# Side-chain swaps in a nanobody against a plasmid stabilization protein

A surface that mixes greasy and polar groups poses a chemical problem: a binder must cover the hydrocarbon without stranding charges or hydrogen-bonding groups that were content in water. The site here, built from helices, strands and loops, was such a surface. It belonged to a plasmid stabilization protein from Candidatus Nomurabacteria, possibly a single domain of it, and the binder was a nanobody (VHH).

Target sequence: MDKNEKLLRKLSKEDRDRIILAVALIHSNDFQMLDFKKLSGVKDLYRVRVGKFRIKFRTHTTYNEIIEIVRRNDNTY

Starting nanobody: EVKLVESGGGLVQPGGSLRLSCAASGSDSSLVLMGWYRQTPGKQRDLVADILINDYTRYGDSVKGRFTISRDNTKNTVYLQMNSLKPEDTAVYYCYGVLLFNGKYWGQGTQVTVSS

Predicted starting complex, target first:
């Protein structure tokens, strides 16, 4: 089981629903409602803030790839 | 590996209805998002509707009020009820599904034709 899937299984329904909605928006390239930024020094790498969480993703030509979901209290970027 | 199998396309008169189905197999992980895009020749795929594992839905502007998406998580199947069909709904309809990671998976497409 992926570490991100393990995190999602441990979250409240409310937090999980927020993260899943954000992931759906990322996969749809619908960034207008997302608090997203390009990560400096890395091509095609972005992060989205979702409440107390941060989602890292990479863009590809035909799809987006979710890399990491972390609680903001735990992260250094 | 996820496999998406579409069914229910066909020819229908304007004002008619169709119901599309898409069944997912080949993974124990739940799809967090399933949905439908459509494409006419020479154009990009456009969102028709999608639905999260928790039943949150989105619709393209041109289909709101006419199409209804639903899912049966016990069967890993998504349904698109298409009412009040118009000639401009003519397209190849593609099922897609998203695991939390590794991008999107697409079905083979099913033709929907609304004859004027």
């Amino acid at each position: 089981m992926d570490k991100n899937e393990k995190l999602l299984r441990k979250l409240s329904k409310e937090d999980r629903d927020r993260i899943i909605l954000a992931v759906a928006l990322i996969h749809s390239n619908d960034f207008q409602m997302l608090d997203f930024k390009k990560l400096s020094g890395v091509k095609d790498l972005y992060r989205v803030r979702v409440g107390k969480f941060r989602i890292k993703f990479r863009t590809h030509t035909t799809y987006n790839e979710i890399i990491e979901i972390v609680r903001r209290n735990d992260n250094t970027y | 590996e996820v496999k998406l199998v579409e069914s229910g396309g066909g020819l229908v008169q304007p004002g008619g209805s169709l119901r599309l189905s898409c069944a997912a197999s080949g993974s124990d992980s739940s799809l967090v998002l399933m949905g439908w895009y459509r494409q006419t020749p020479g154009k990009q795929r456009d969102l028709v509707a999608d639905i999260l594992i928790n039943d949150y839905t989105r619709y393209g502007d041109s289909v709101k009020g006419r199409f209804t998406i639903s899912r049966d998580n016990t069967k890993n199947t998504v349904y698109l009820q298409m009412n009040s069909l118009k000639p401009e709904d003519t397209a190849v309809y593609y099922c897609y599904g998203v695991l939390l990671f590794n991008g999107k998976y697409w079905g083979q497409g099913t033709q929907v034709t609304v004859s004027s």

All structures and effects on binding described here came from a predictive model, with nothing measured at the bench. Residues are numbered sequentially along each chain, rather than by an antibody scheme. The starting nanobody could not be placed on the target with confidence, and each round applied one or two swaps to the running best.

## Round 1: L52M

With L52M in CDR2, predicted affinity stayed about level. Methionine offered a more flexible hydrophobic chain than leucine, but neither version had a reliable pose in which to compare them. The starting design remained the running best.

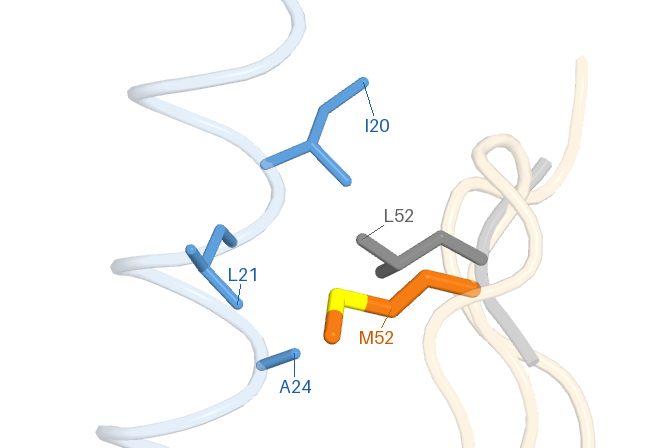
L52M beside target I20, L21 and A24, with the old side chain gray, the new one orange and target residues blue, as in all close-ups. Here and below, any dashes link polar atoms that lie close in one sampled model; a bond that most other predictions lack is treated as absent in the text.

## Round 2: N54D

The CDR2 swap N54D ranked about the same and was not kept. The asparagine had no dependable placement, whereas the aspartate formed a salt bridge with target R16 while lying near the like-charged target D17. Attraction and repulsion may have roughly cancelled.

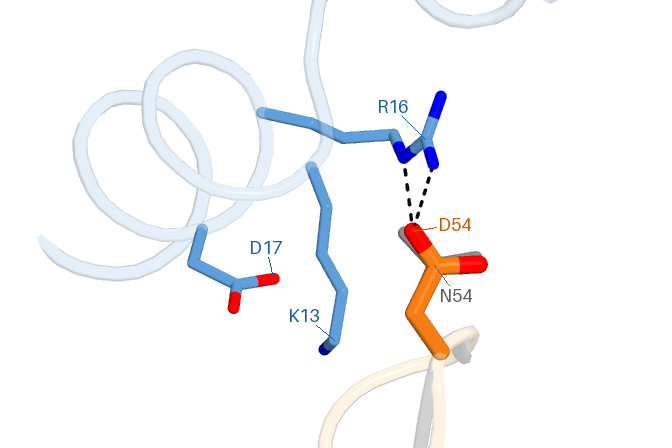
N54D with target K13, R16 and D17, the old binder overlaid on the new pose.

## Round 3: F101K+K104P

Predicted affinity rose with F101K+K104P in CDR3, and the pair entered the running best. A definite pose emerged, in which binder K101 made a backbone-to-backbone hydrogen bond with I66, in a target strand, and binder P104 grazed target H27. Proline restricts backbone motion and may have helped the loop meet the strand, although neither swap was tested alone.

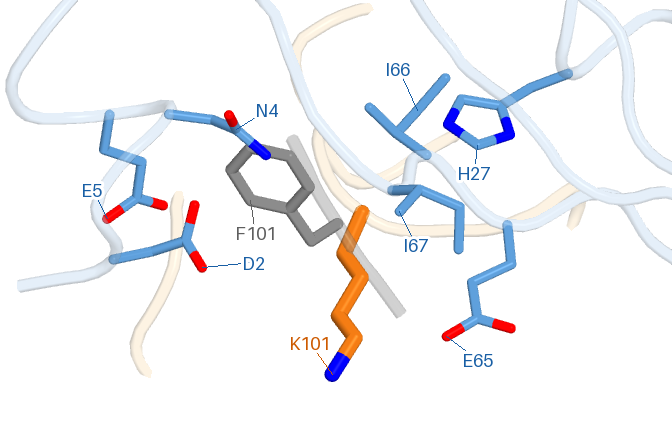
F101K with target D2, N4, E5, H27 and E65 to I67.

## Round 4: L99G+G103P

L99G+G103P, both in CDR3, ranked lower and was discarded. Binder L99 had made a backbone hydrogen bond to target H27, and binder G103 had brushed target H27, Y63 and N64. Afterwards the pose was uncertain. Loosening the backbone at one position while constraining it at another could have altered the loop's shape.

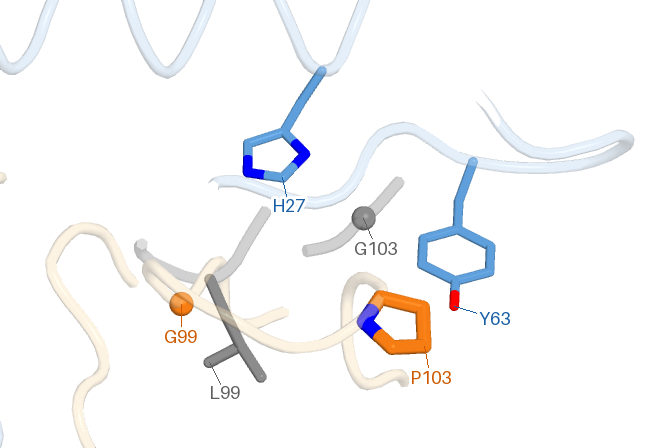
L99G+G103P with target H27 and Y63.

## Round 5: I53V+G103R

Computed binding also went down with I53V+G103R. Binder I53, in CDR2, had rested on I20 of a target helix, while binder G103 had lain lightly against target H27, Y63 and N64. The variant had no reliable pose and was dropped. Either shortening a hydrophobic contact or forcing arginine into a glycine's space could have been responsible.

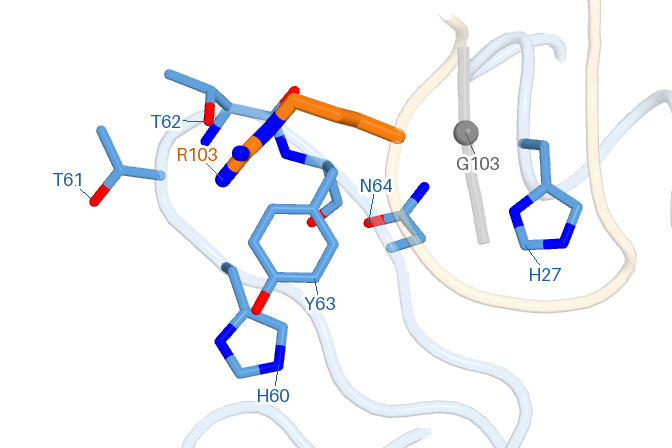
G103R with target H27 and H60 to N64, the variant overlaid on the earlier pose.

## Round 6: Y56R

Y56R in CDR2 made the modelled interaction stronger and joined the running best. The tyrosine had made no consistent contact, and the arginine only skimmed target L21, while binder L52 lost its packing on target I20. These contacts did not explain the gain.

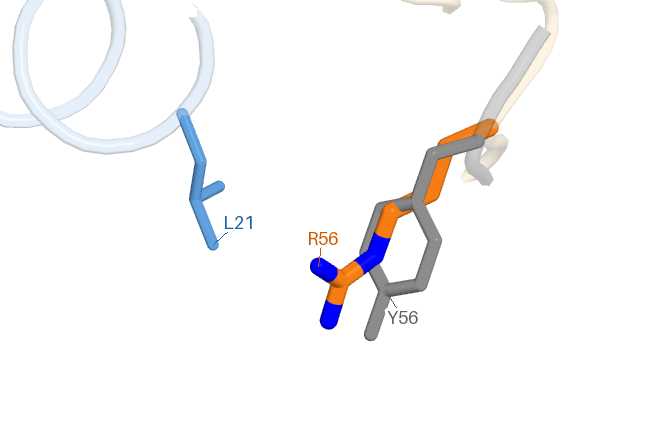
Y56R beside target L21.

## Round 7: V98G

Predicted affinity rose sharply with V98G in CDR3, which was carried forward. The valine had pressed against target H27, whereas the glycine hardly reached it. Binder L100 gave up a backbone hydrogen bond to that histidine, but packing appeared elsewhere: binder L33 on target H27, binder L52 on target A24 and binder R56 on target L21.

The valine may have acted as a spacer, so that removing it let CDR1 and CDR2 settle against the helix. On that reading, a side chain can make a contact and still obstruct the overall fit.

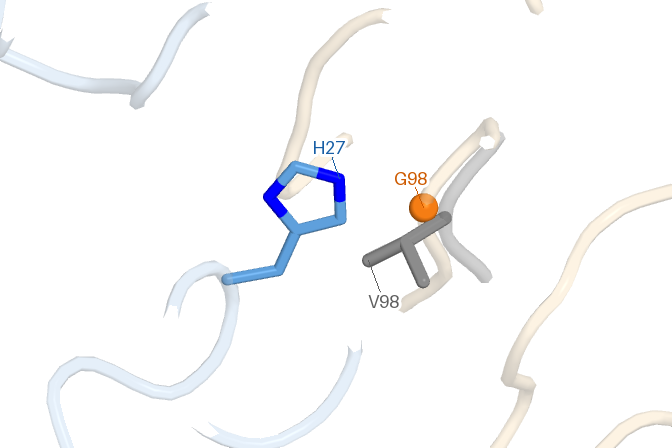
V98G beside target H27.

## Round 8: G103R+P104K

G103R+P104K ranked far lower, leaving the running best unchanged. By this stage, binder G103 was hydrogen-bonded through its backbone to target H27 and to the backbone of target N64, and binder P104 lay against target H27 and Y63. With two long, positively charged side chains in their place, no dependable pose remained. This stretch of CDR3 probably needed a compact shape to bring its backbone so close.

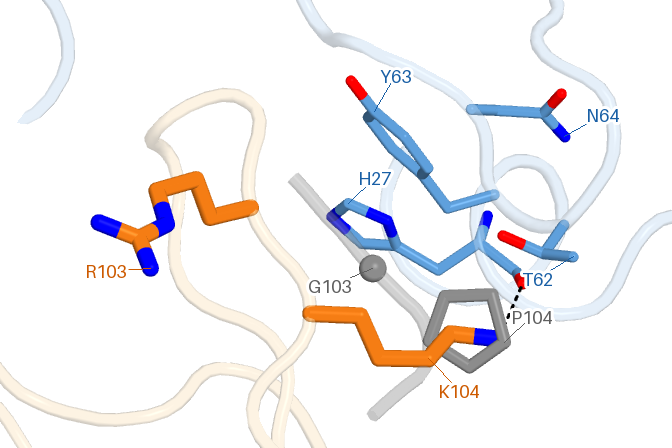
G103R+P104K with target H27, T62, Y63 and N64.

## Round 9: N102Q+G103H

The modelled interaction became much weaker with N102Q+G103H, and the pair was rejected. Binder N102 had contributed a backbone hydrogen bond to target H27 and packing on target Y63, beside the backbone bonds of binder G103. The variant could not be placed confidently. Both swaps added bulk, and histidine also disfavors backbone angles open to glycine, so crowding and strain were both plausible.

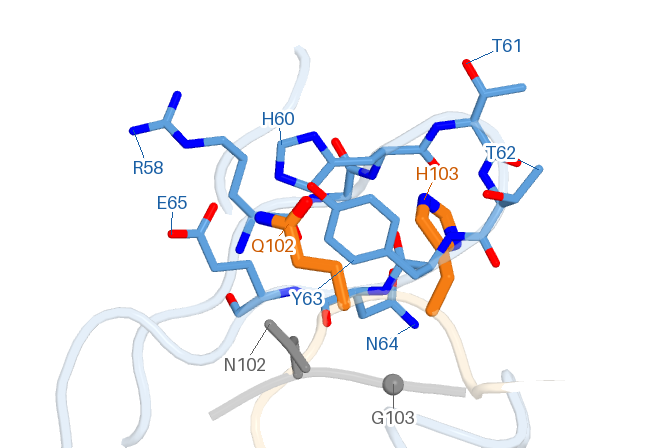
N102Q+G103H with target residues R58 to E65, the variant overlaid on the earlier pose.

## Round 10: L33S+G103L

Predicted affinity fell steeply with L33S+G103L, which was also set aside. In CDR1, binder L33 had covered target A24 and H27, but the small, polar serine made no lasting contact. Leucine at binder position 103 lay on target Y63 and E65, without the glycine's backbone bonds.

Binder framework residues Y37 and L47 now met target S28, and Y37 hydrogen-bonded to the backbone of target H27. Meanwhile, binder L100 left target V23, and binder K101 and N102 lost their backbone bonds to target I66 and H27, respectively. The new contacts apparently could not replace the grip of CDR3.

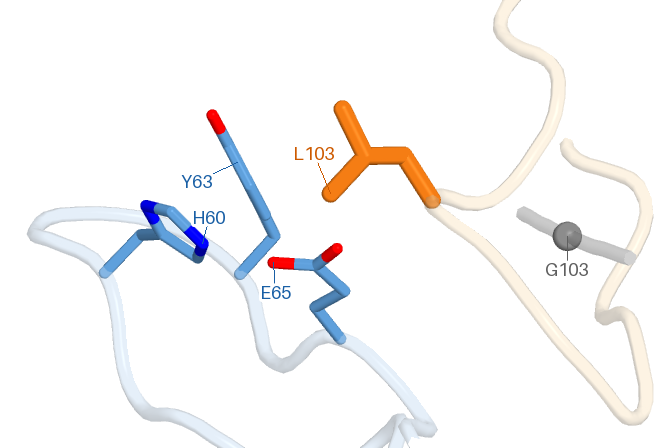
G103L with target H60, Y63 and E65, the old binder overlaid on the new pose.

## Round 11: R56Y+K101L

R56Y+K101L sent computed binding far down and was not adopted. The restored tyrosine packed on target L21, as the arginine had. Leucine at binder position 101 touched target N4, I66 and E68, but the backbone pairing with I66 was gone. Binder I53 also left target I20, and binder N102 lost its hold on target H27 and Y63. A hydrophobic side chain may have drawn the loop out of position, though the reversal of a previously helpful swap could also have contributed.

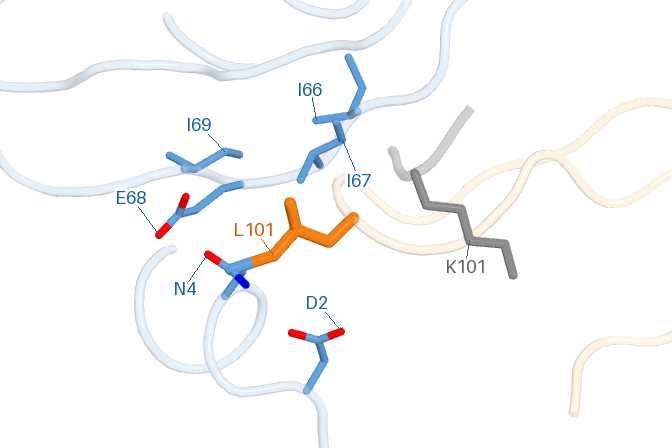
K101L with target D2, N4 and I66 to I69.

## Round 12: S29D+N102S

S29D+N102S left predicted affinity essentially unchanged, so the running best stood. In CDR1, binder S29 had hydrogen-bonded to target E5, and aspartate put a like charge there instead. Serine at binder position 102 kept the backbone bond to target H27 but not the packing on target Y63, and binder L33 slipped off H27. These apparent losses did not account for the neutral result; the two swaps may have offset each other.

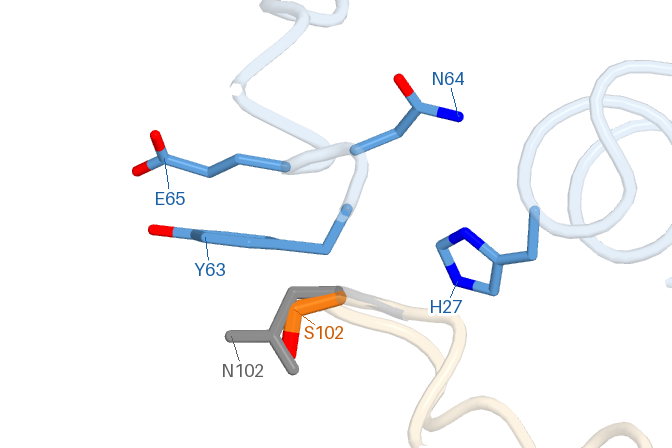
N102S with target H27, Y63, N64 and E65.

## Round 13: L100V

The single CDR3 swap L100V ranked far lower and was dropped. The leucine had reached target N4, E5, L8 and V23, while the valine kept only N4 and L8. Valine is one carbon shorter and branches nearer the backbone, so it probably filled this space among the target's helical residues less completely. A chemically conservative swap thus carried a large predicted cost.

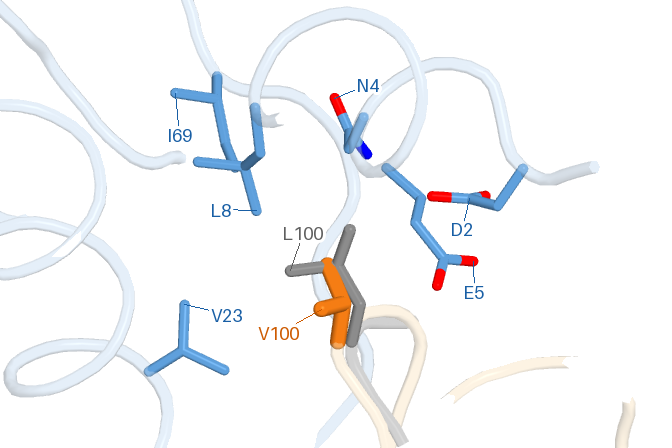
L100V with target D2, N4, E5, L8, V23 and I69.

## Round 14: K101F+N102G

Predicted affinity was lower with K101F+N102G, and the pair was not retained. The pose shifted: the phenylalanine spread over target K3, N4, L7, E68 and I69 and made a backbone hydrogen bond to N4. Binder G102 took over the pairing with target I66 from position 101, in place of the asparagine's contacts with target H27 and Y63.

Binder S29 and L100 lost their contacts with target E5, and binder L52 left target L21. The ring seemed to gain its packing at the expense of the wider interface.

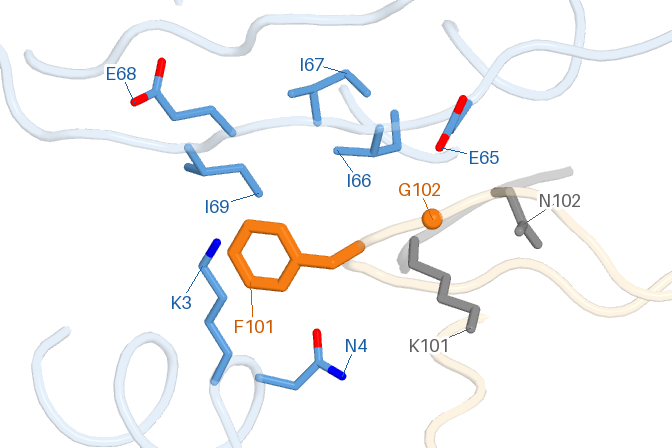
K101F+N102G with target K3, N4 and E65 to I69.

## Round 15: L52F

L52F weakened the modelled interaction, so leucine stayed. Binder L52 had spanned target I20, L21 and A24, neighbors on one face of a helix, whereas phenylalanine met only L21 and A24. The flat, rigid ring presumably followed this surface less well than an aliphatic chain.

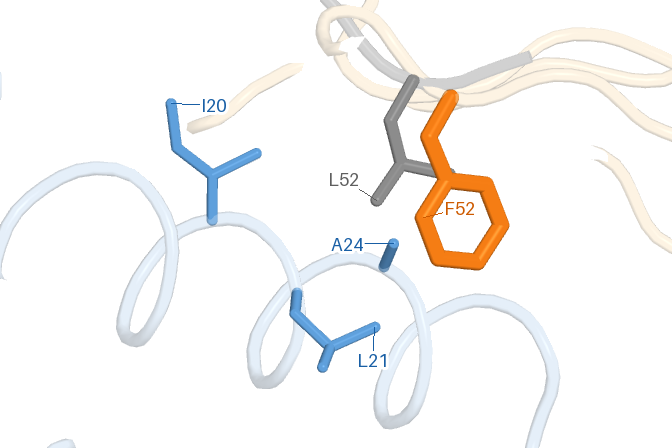
L52F with target I20, L21 and A24.

## Round 16: L33V+N102G

Computed binding went up with L33V+N102G, which became the running best. Valine at binder position 33 kept the contact with target A24 but no longer reached H27. Binder G102 exchanged the asparagine's contacts with target H27 and Y63 for the backbone pairing with target I66, which binder K101 gave up. Binder G103 also lost its backbone bond to target H27.

Binder L100 left target V23 but gained a backbone hydrogen bond to target N4. Binder S30 came to rest on target E5, although binder D28 brought a like charge near it. Glycine may have eased this new alignment against the strand, but N102G had also been part of a lower-ranked pair, and neither swap could be credited alone.

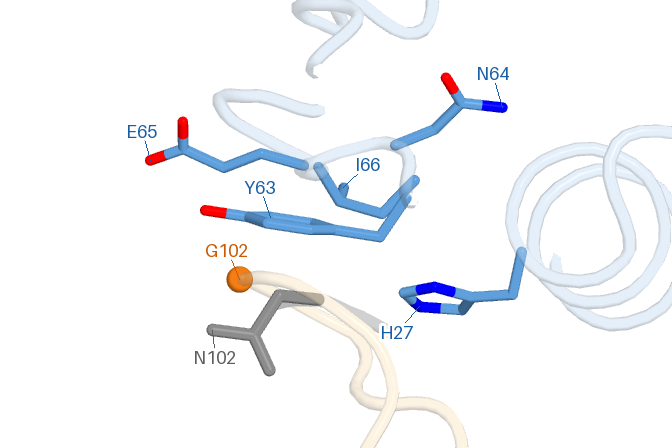
N102G with target H27 and Y63 to I66.

## Round 17: S29F+L100V

S29F+L100V lowered predicted affinity and was discarded. Phenylalanine lost the hydrogen bond that binder S29 had made to target E5 and found no stable partner. Valine at binder position 100 kept the backbone bond to target N4 and the packing on target E5 and L8, but no longer packed on N4.

Binder R58 gained a salt bridge with target D30, binder K101 met target I67, and binder D28 moved away from target E5. Against these gains, binder S30 left E5 and binder I53 left target I20. Poorer packing along the helices may have outweighed the improved charge pairing.

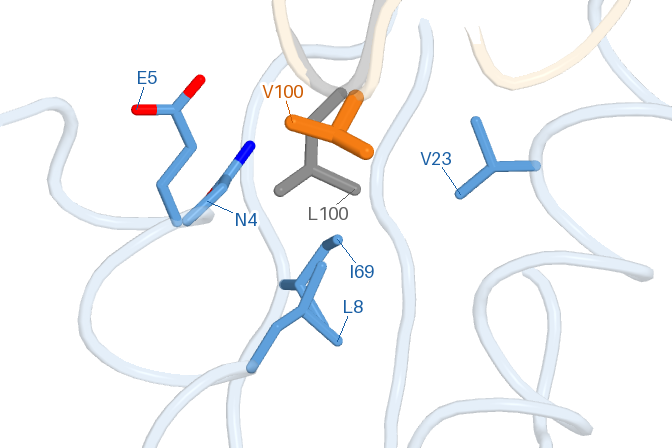
L100V with target N4, E5, L8, V23 and I69.

## Round 18: S29F

On its own, S29F also ranked lower and was not kept. The hydrogen bond to target E5 again vanished, with no steady contact from the ring, although binder V32 now touched target V23. This swap could therefore explain at least part of the preceding decline. Since aspartate had been tolerated here alongside N102S, the problem may have been a bulky, nonpolar side chain as much as the missing bond.

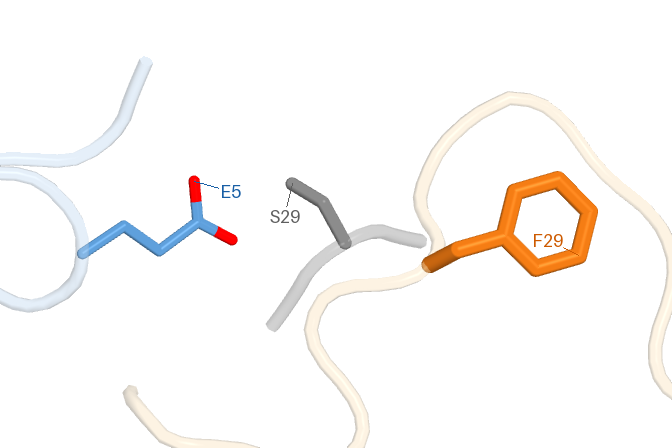
S29F beside target E5.

## The combined swaps: L33V+Y56R+V98G+F101K+N102G+K104P

The best design overall came from round 16. It ranked far higher than the start and had a confidently predicted interface.

Final nanobody: EVKLVESGGGLVQPGGSLRLSCAASGSDSSLVVMGWYRQTPGKQRDLVADILINDRTRYGDSVKGRFTISRDNTKNTVYLQMNSLKPEDTAVYYCYGGLLKGGPYWGQGTQVTVSS

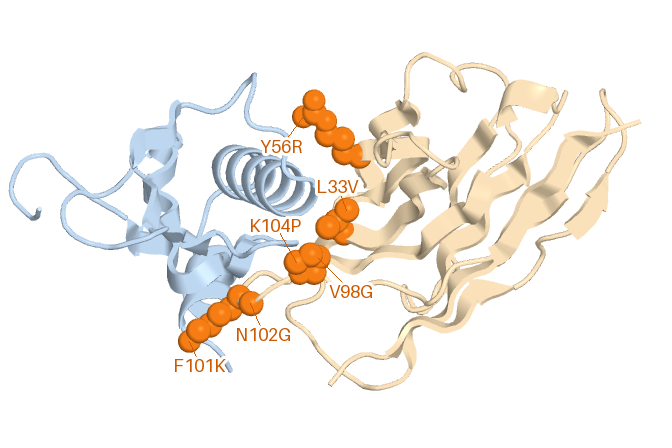
The final complex, with the target pale blue, the binder pale orange and side chains that differ from the start as orange spheres.

## What this target wants from a binder

Along the target helix bearing I20, L21 and A24, the predictions favored aliphatic cover from binder V33, L52 and I53, with leucine preferred to phenylalanine at position 52. Arginine was preferred to tyrosine at binder position 56, beside target L21. Polar contacts flanked this patch, with binder N54 hydrogen-bonded to target D17 and binder R58 to target S28.

Near the target's N-terminus, the predictions favored leucine at binder position 100, packed on target N4, E5 and L8. They also favored a small polar residue at binder position 29, beside target E5. Lysine at binder position 101 finished in a salt bridge with target D2, and designs that put leucine or phenylalanine there ranked lower, though each carried a second swap.

The rest of CDR3 relied largely on its backbone, with binder L99 bonded to target H27 and binder G102 to target I66, while binder P104 rested on target Y63. Glycine at binder position 98 gave the largest predicted gain, and every replacement of binder G103 fared worse, albeit always in a pair. Overall, the predictions favored a compact CDR3 lying close to the target, and disfavored bulk at binder positions 98 and 103, a shorter side chain at 100, and aromatic rings at 29, 52 and 101.